# Reading a nanobody's interface with HPr

The target is HPr from Chlamydiia, a small phosphocarrier protein. Its site centres on a hydrophobic helix bordered by polar and charged residues.

Target sequence: MKENSNQKKTCPSQARAYFVVQNDRGIHTRPATEIVRLASQFKCDLRLNYRKIEVNARSILGILMLEAGKGARILVKAKGDDAEEAILAMKKLASEQFHIKY

Starting nanobody: QVQLQESGGGLVMTGGSLRLSCAVSGRTLDRSIHAWFRQAPGKEREFVSGMDWIDGSTYSADSVKDRFTISRDKTKNTVYLQMNSLKPEDTAVYYCAAEQEYWNPRLGRYVIDLYWGQGTQVTVSS

Backbone model:
């Protein structure tokens, strides 16, 4: 979408939220794969931030580098037209423990 | 068609050092993450250390922090893992991995390809 000339230059939609990792083994390869799968359904730029590390939510290696254990509080940042939808989807996925049964 | 080949593994005594190399062939990886993982017998593959190409940041698992250092030689297109003060618990097959981000015009977004090496054995004896 082009910038609206009737407003001061506007940015694409942005959204952010936290989720808490509930998985007993944290974000290992299977939860990381689920995060990437979810992120691939959206066009927005999705980032995860934990302990001053910010990574692309489409990067399995990046997500694993976070080393997020159970109880980790992860900031999800989204930028793009579908940003709010992506944030809500990510929070829902986390609340379902990334579809991992223990 | 990116290929990763690890080398430098072997047998070493507790307290010793090794430097692993990961040669990247095929296309040059810009906008990429390089990482080392390891897998001990009967365990899942786990993160060891990684490097983000964009800002040069490096990250290491807490269990190897201050002992292992990831680095890269851009001119040789090679990633290294310097492993110091080795312990028997570090015994594993070590894998080099890389991700490259690129624009996919068909999908209208950036996508990421993931590449793995075949691994190199590191054995730390008492």

Target I60, L61, L64 and M65 lie on that helix, just after loop residues R58 and S59. Numbering is sequential along each chain, not by an antibody scheme. All structures and outcomes come from computing and comparing models, not from measurement. Each variant is made from the current lead, initially the starting nanobody.

## E to I at position 99

In the binder's CDR3, E99 hydrogen-bonds to target S59 and the backbone of I60 and L61. Would an isoleucine variant outcompete the current lead?

Prediction: No, plausibly it would lose. No reliable pose emerges, perhaps because isoleucine's side chain cannot form those bonds.

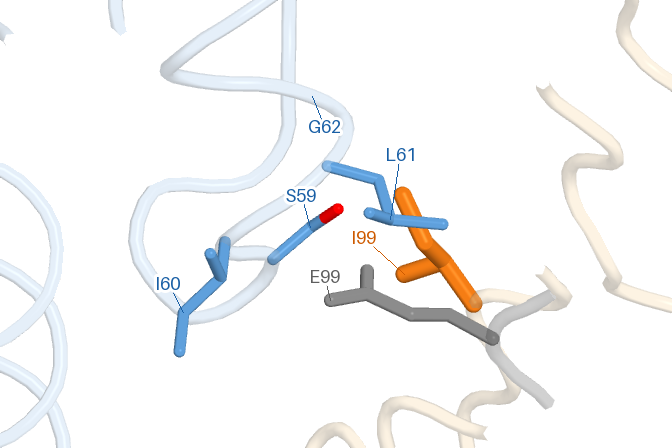
E to I at position 99, old side chain gray and new orange, with target S59 to G62 in blue. Here and below, any dashes link polar atoms that lie close in one sampled model; some don't hold up in repeat predictions, and the text doesn't count them.

## E to N at position 99

Does asparagine, a polar replacement for that hydrogen-bonding glutamate, tend to improve or spoil binding?

Prediction: It tends to spoil it. The binder's placement becomes uncertain, suggesting that glutamate's reach or charge matters.

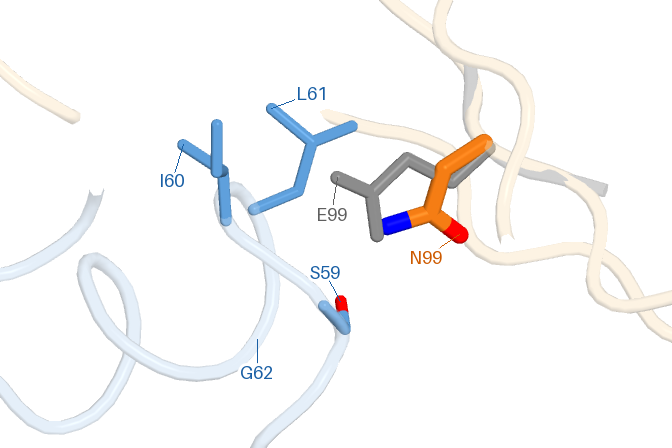
E to N at position 99, beside target S59 to G62.

## I to S at position 54

Binder I54, in CDR2, makes no consistent target contact. Is serine positive, negative or null for affinity?

Prediction: Positive, most likely, and this becomes the current lead. Serine also lacks steady contact. Binder Y59 gains target L64, while binder F47 and A97 lose packing, which leaves the benefit unexplained.

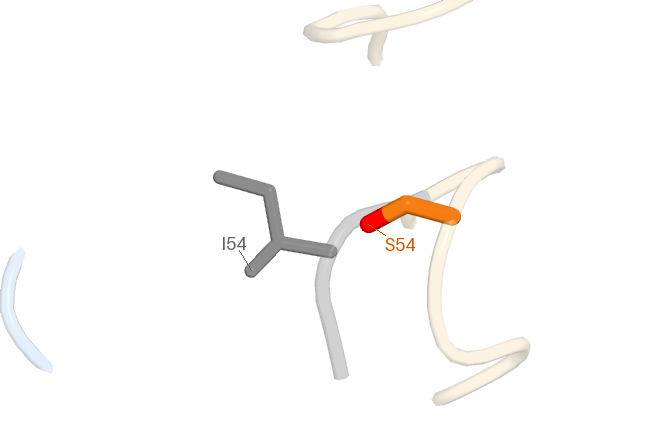
I to S at position 54, with no target residue nearby.

## T to I at position 58

Binder T58, in CDR2, grazes target M65 and E67. Would isoleucine disrupt binding?

Prediction: Yes, binding weakens. Isoleucine makes no lasting contact, and despite gains elsewhere, binder E101 loses its salt bridge to target R47, a possible cause.

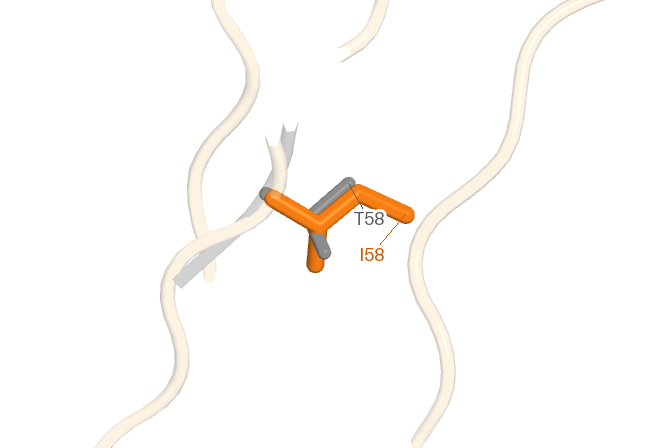
T to I at position 58, with no target residue nearby.

## T to M at position 58

Does methionine, replacing the same lightly touching threonine, improve recognition?

Prediction: No, recognition worsens. Methionine finds no steady partner, and binder E101 loses its bonds to target R47 and N56, so the harm may be indirect.

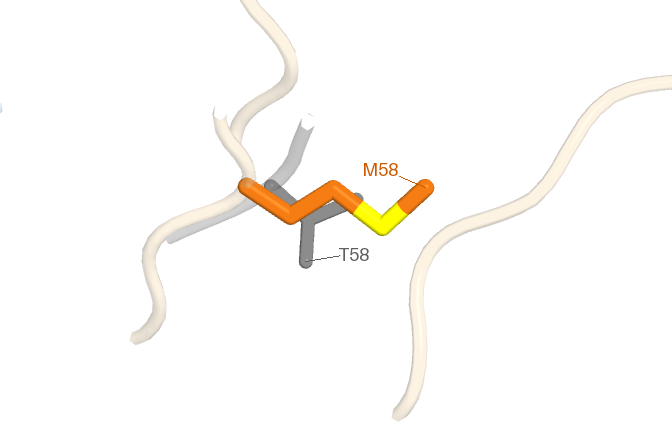
T to M at position 58, with no target residue in view.

## L to V at position 114

Binder L114, in CDR3, brushes target I60. Might a valine variant bind more poorly?

Prediction: Yes, poorer binding is expected. Valine packs against I60, but the pose shifts, separating binder Y59 from target L64 and E67, and binder E101 from target R47. These losses may outweigh the new contacts.

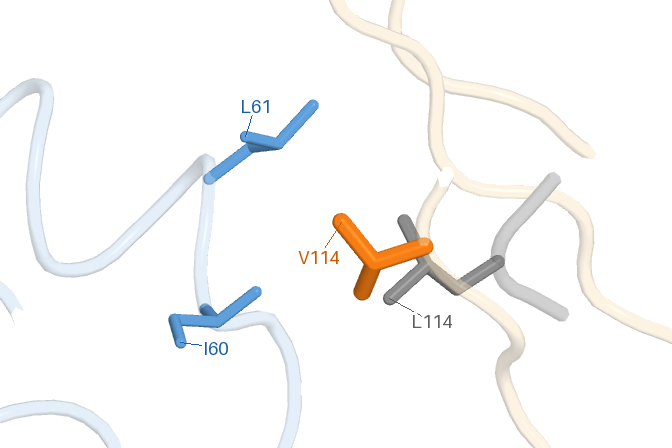
L to V at position 114, beside target I60 and L61.

## E to I at position 99, with S54 present

Binder E99 still bonds to target S59, I60 and L61. Would an isoleucine variant outcompete this lead?

Prediction: No, plausibly it would lose by a wide margin. Again no dependable pose forms, consistent with those hydrogen bonds anchoring the binder.

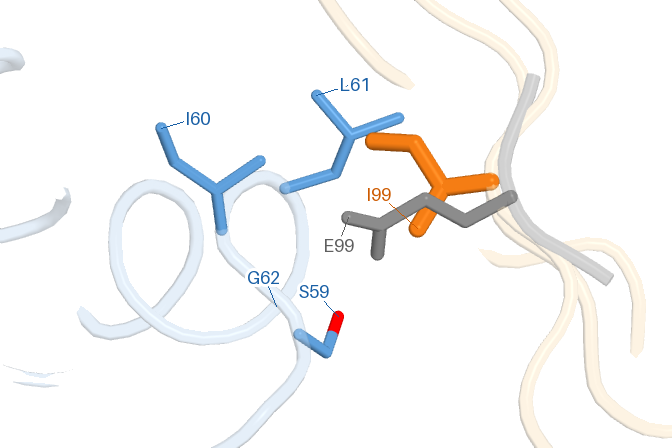
E to I at position 99, near target S59 to G62.

## A to D at position 97

Binder A97, in CDR3, just reaches target L61. Does aspartate tend to improve or spoil binding?

Prediction: It tends to spoil it severely. The binder cannot be placed reliably, probably because burying a charge beside leucine is costly.

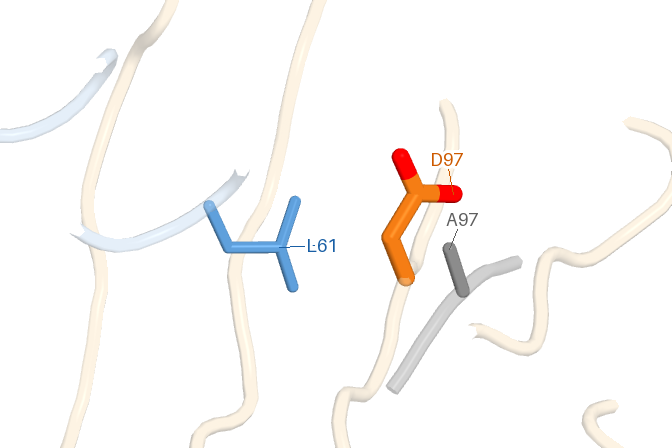
A to D at position 97, beside target L61.

## I to V at position 112

Binder I112, in CDR3, rests against target N56, R58 and S59. Is valine positive, negative or null for affinity?

Prediction: Positive, most likely, and the change is kept. Valine holds the same partners, while binder L114 gains packing with target L61. A smaller side chain may let the loop settle better.

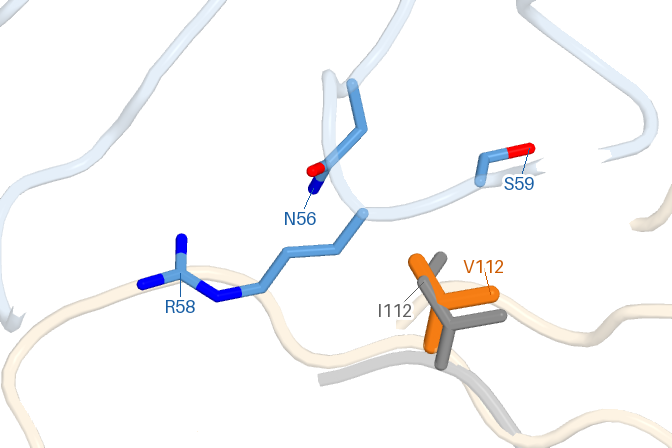
I to V at position 112, beside target N56, R58 and S59.

## T to F at position 58

Binder T58 still skims target M65 and E67. Would phenylalanine disrupt binding?

Prediction: No, binding looks undisturbed, and the current lead stays. The ring keeps both faint contacts, so bulk alone seems not to explain the earlier results here.

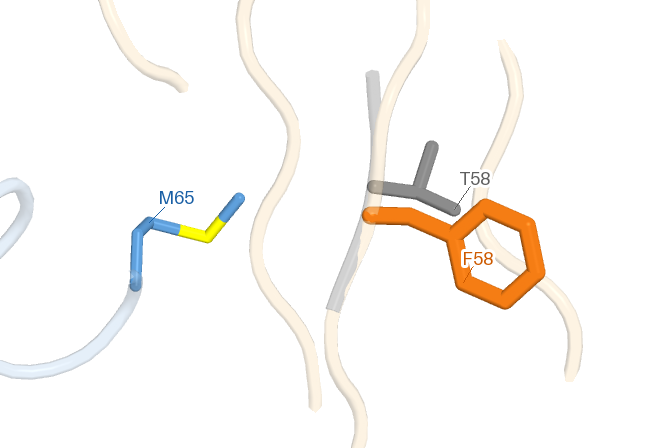
T to F at position 58, beside target M65.

## S to K at position 57

Binder S57, in CDR2, lightly touches target M65. Does lysine improve recognition?

Prediction: No, recognition is about the same, and serine stays. Lysine hydrogen-bonds to the backbone of target M65 and forms a salt bridge with E67. The cost of immobilizing and dehydrating it may cancel those gains.

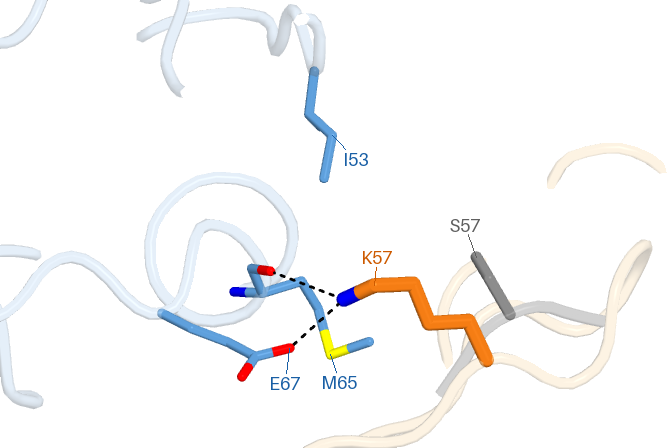
S to K at position 57, beside target I53, M65 and E67.

## L to I at position 114

Binder L114 now lies against target L61. Might an isoleucine variant bind more poorly?

Prediction: Yes, much poorer binding is expected. Isoleucine meets target I60 instead. Since these side chains are isomers, shape is the likely cause.

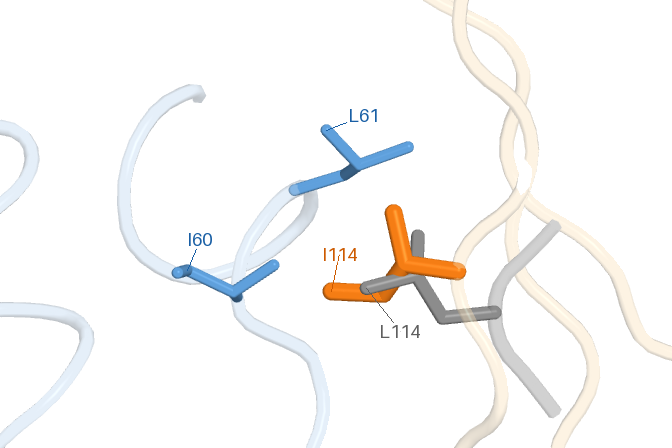
L to I at position 114, beside target I60 and L61.

## R to D at position 109

Binder R109, in CDR3, hydrogen-bonds to the backbone of target K43 and leans on target R58 despite their like charges. Would an aspartate variant outcompete the current lead?

Prediction: No, plausibly it would lose heavily. The pose becomes uncertain. Aspartate offers the complementary charge, but probably sacrifices arginine's reach and hydrogen-bond donation.

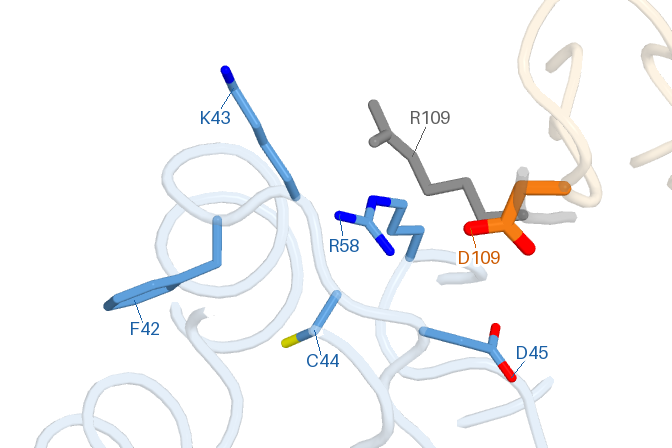
R to D at position 109, near target K43, D45 and R58.

## E to N at position 99, with S54 and V112 present

Binder E99 retains its bonds to target S59, I60 and L61. Does asparagine tend to improve or spoil binding here?

Prediction: It tends to spoil it greatly. No clear pose results; a shorter, neutral side chain apparently cannot maintain this network.

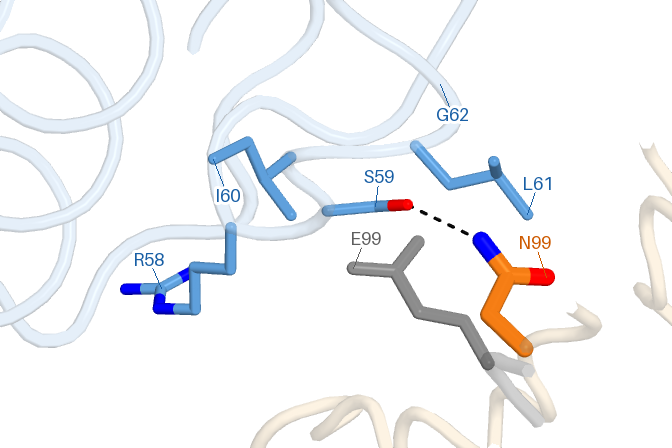
E to N at position 99, beside target R58 to G62.

## Y to T at position 110

Binder Y110, in CDR3, has glancing contacts with target D45, R47 and N56. Does threonine improve recognition?

Prediction: No, recognition worsens sharply. Threonine only grazes target R58, and binder E101 and V112 both lose contacts with target N56. The tyrosine ring may brace the loop.

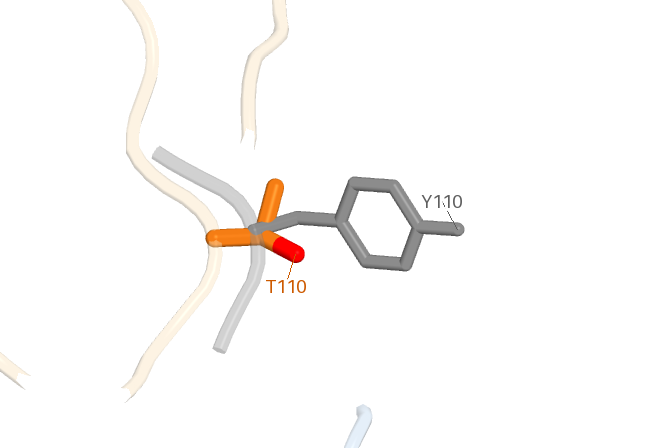
Y to T at position 110, with no target residue close enough to show.

## I to L at position 33

Binder I33, in CDR1, presses against target L61. Would leucine disrupt binding?

Prediction: No, it enhances binding, and this becomes the current lead. Leucine keeps that contact, while binder F47 gains a backbone hydrogen bond with target T29 and binder L114 loses its packing with target L61. The different branching may seat the binder better.

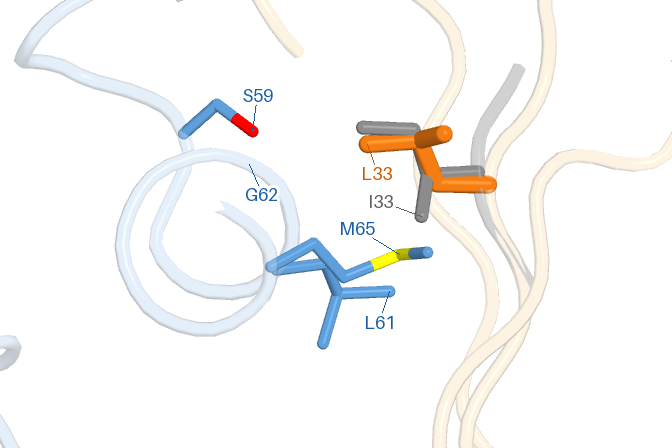
I to L at position 33, beside target S59, L61, G62 and M65.

## D to L at position 52

Binder D52, in CDR2, makes marginal contact with target M65. Does leucine improve recognition?

Prediction: No, recognition becomes far worse. Leucine finds no steady partner, and the binder shifts, gaining packing with target M65 but losing bonds to target T29 and R30. Aspartate may help shape CDR2.

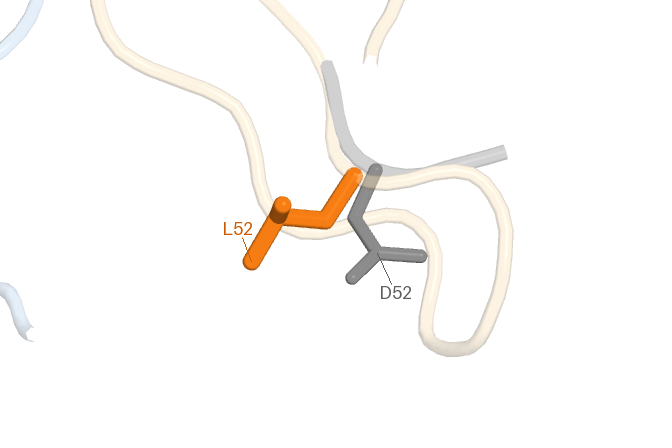
D to L at position 52, with no target residue nearby.

## L to N at position 114

In this lead, binder L114 only brushes target I60. Might an asparagine variant bind more poorly?

Prediction: Yes, far poorer binding is expected. Asparagine makes no consistent contact, and binder F47 and Y59 change partners. Leucine's shape and hydrophobicity may support the wider interface.

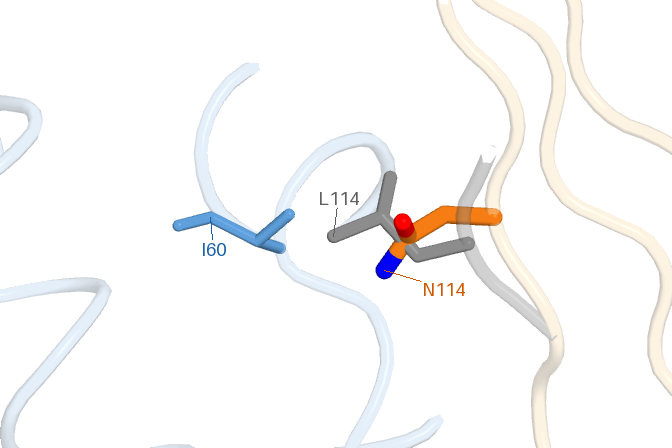
L to N at position 114, beside target I60.

## A to K at position 97

Binder A97 remains in faint contact with target L61. Would a lysine variant outcompete the current lead?

Prediction: No, plausibly it would lose. Lysine skims target I60 and L61, while framework contacts with target T29, R30 and L64 are lost. As with aspartate, added size or charge seems poorly tolerated.

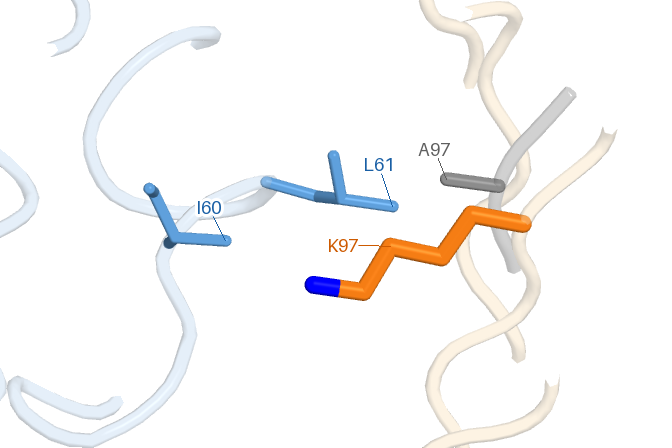
A to K at position 97, beside target I60 and L61.

## The resulting design

The best design carries I to L at position 33, I to S at position 54 and I to V at position 112. It is predicted to bind far better than the starting nanobody, with a confidently modelled interface.

Final sequence: QVQLQESGGGLVMTGGSLRLSCAVSGRTLDRSLHAWFRQAPGKEREFVSGMDWSDGSTYSADSVKDRFTISRDKTKNTVYLQMNSLKPEDTAVYYCAAEQEYWNPRLGRYVVDLYWGQGTQVTVSS

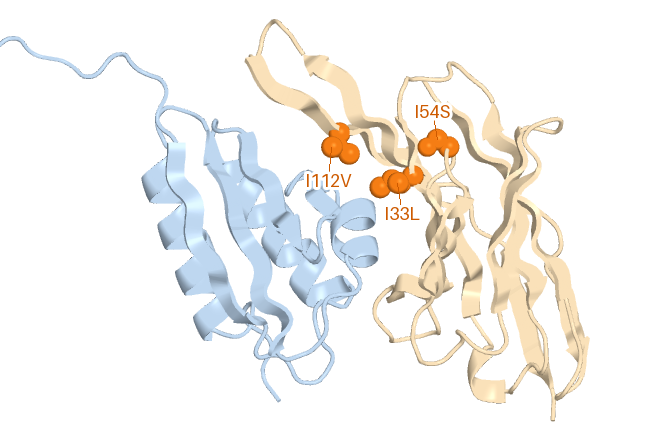
The whole final complex, target pale blue and binder pale orange, with changed side chains as orange spheres.

## What this target wants

The predictions favor a hydrophobic surface around target L61 and L64, supplied by binder L33, A35, F37, F47 and Y59. They also favor glutamate at binder position 99, bonding to target S59 and the backbone at the start of the helix, where a negative charge is generally well suited.

Around this core, binder E44 and E101 pair with target R30 and R47 respectively, and binder R109 reaches the backbone of target K43. The models prefer compact valine at binder position 112 and serine over isoleucine at 54.

They argue against isoleucine or asparagine at 99, charged side chains at 97, aspartate at 109, and isoleucine or methionine at 58. They also favor keeping binder D52, Y110 and L114: even a residue that scarcely meets the target can be costly to replace.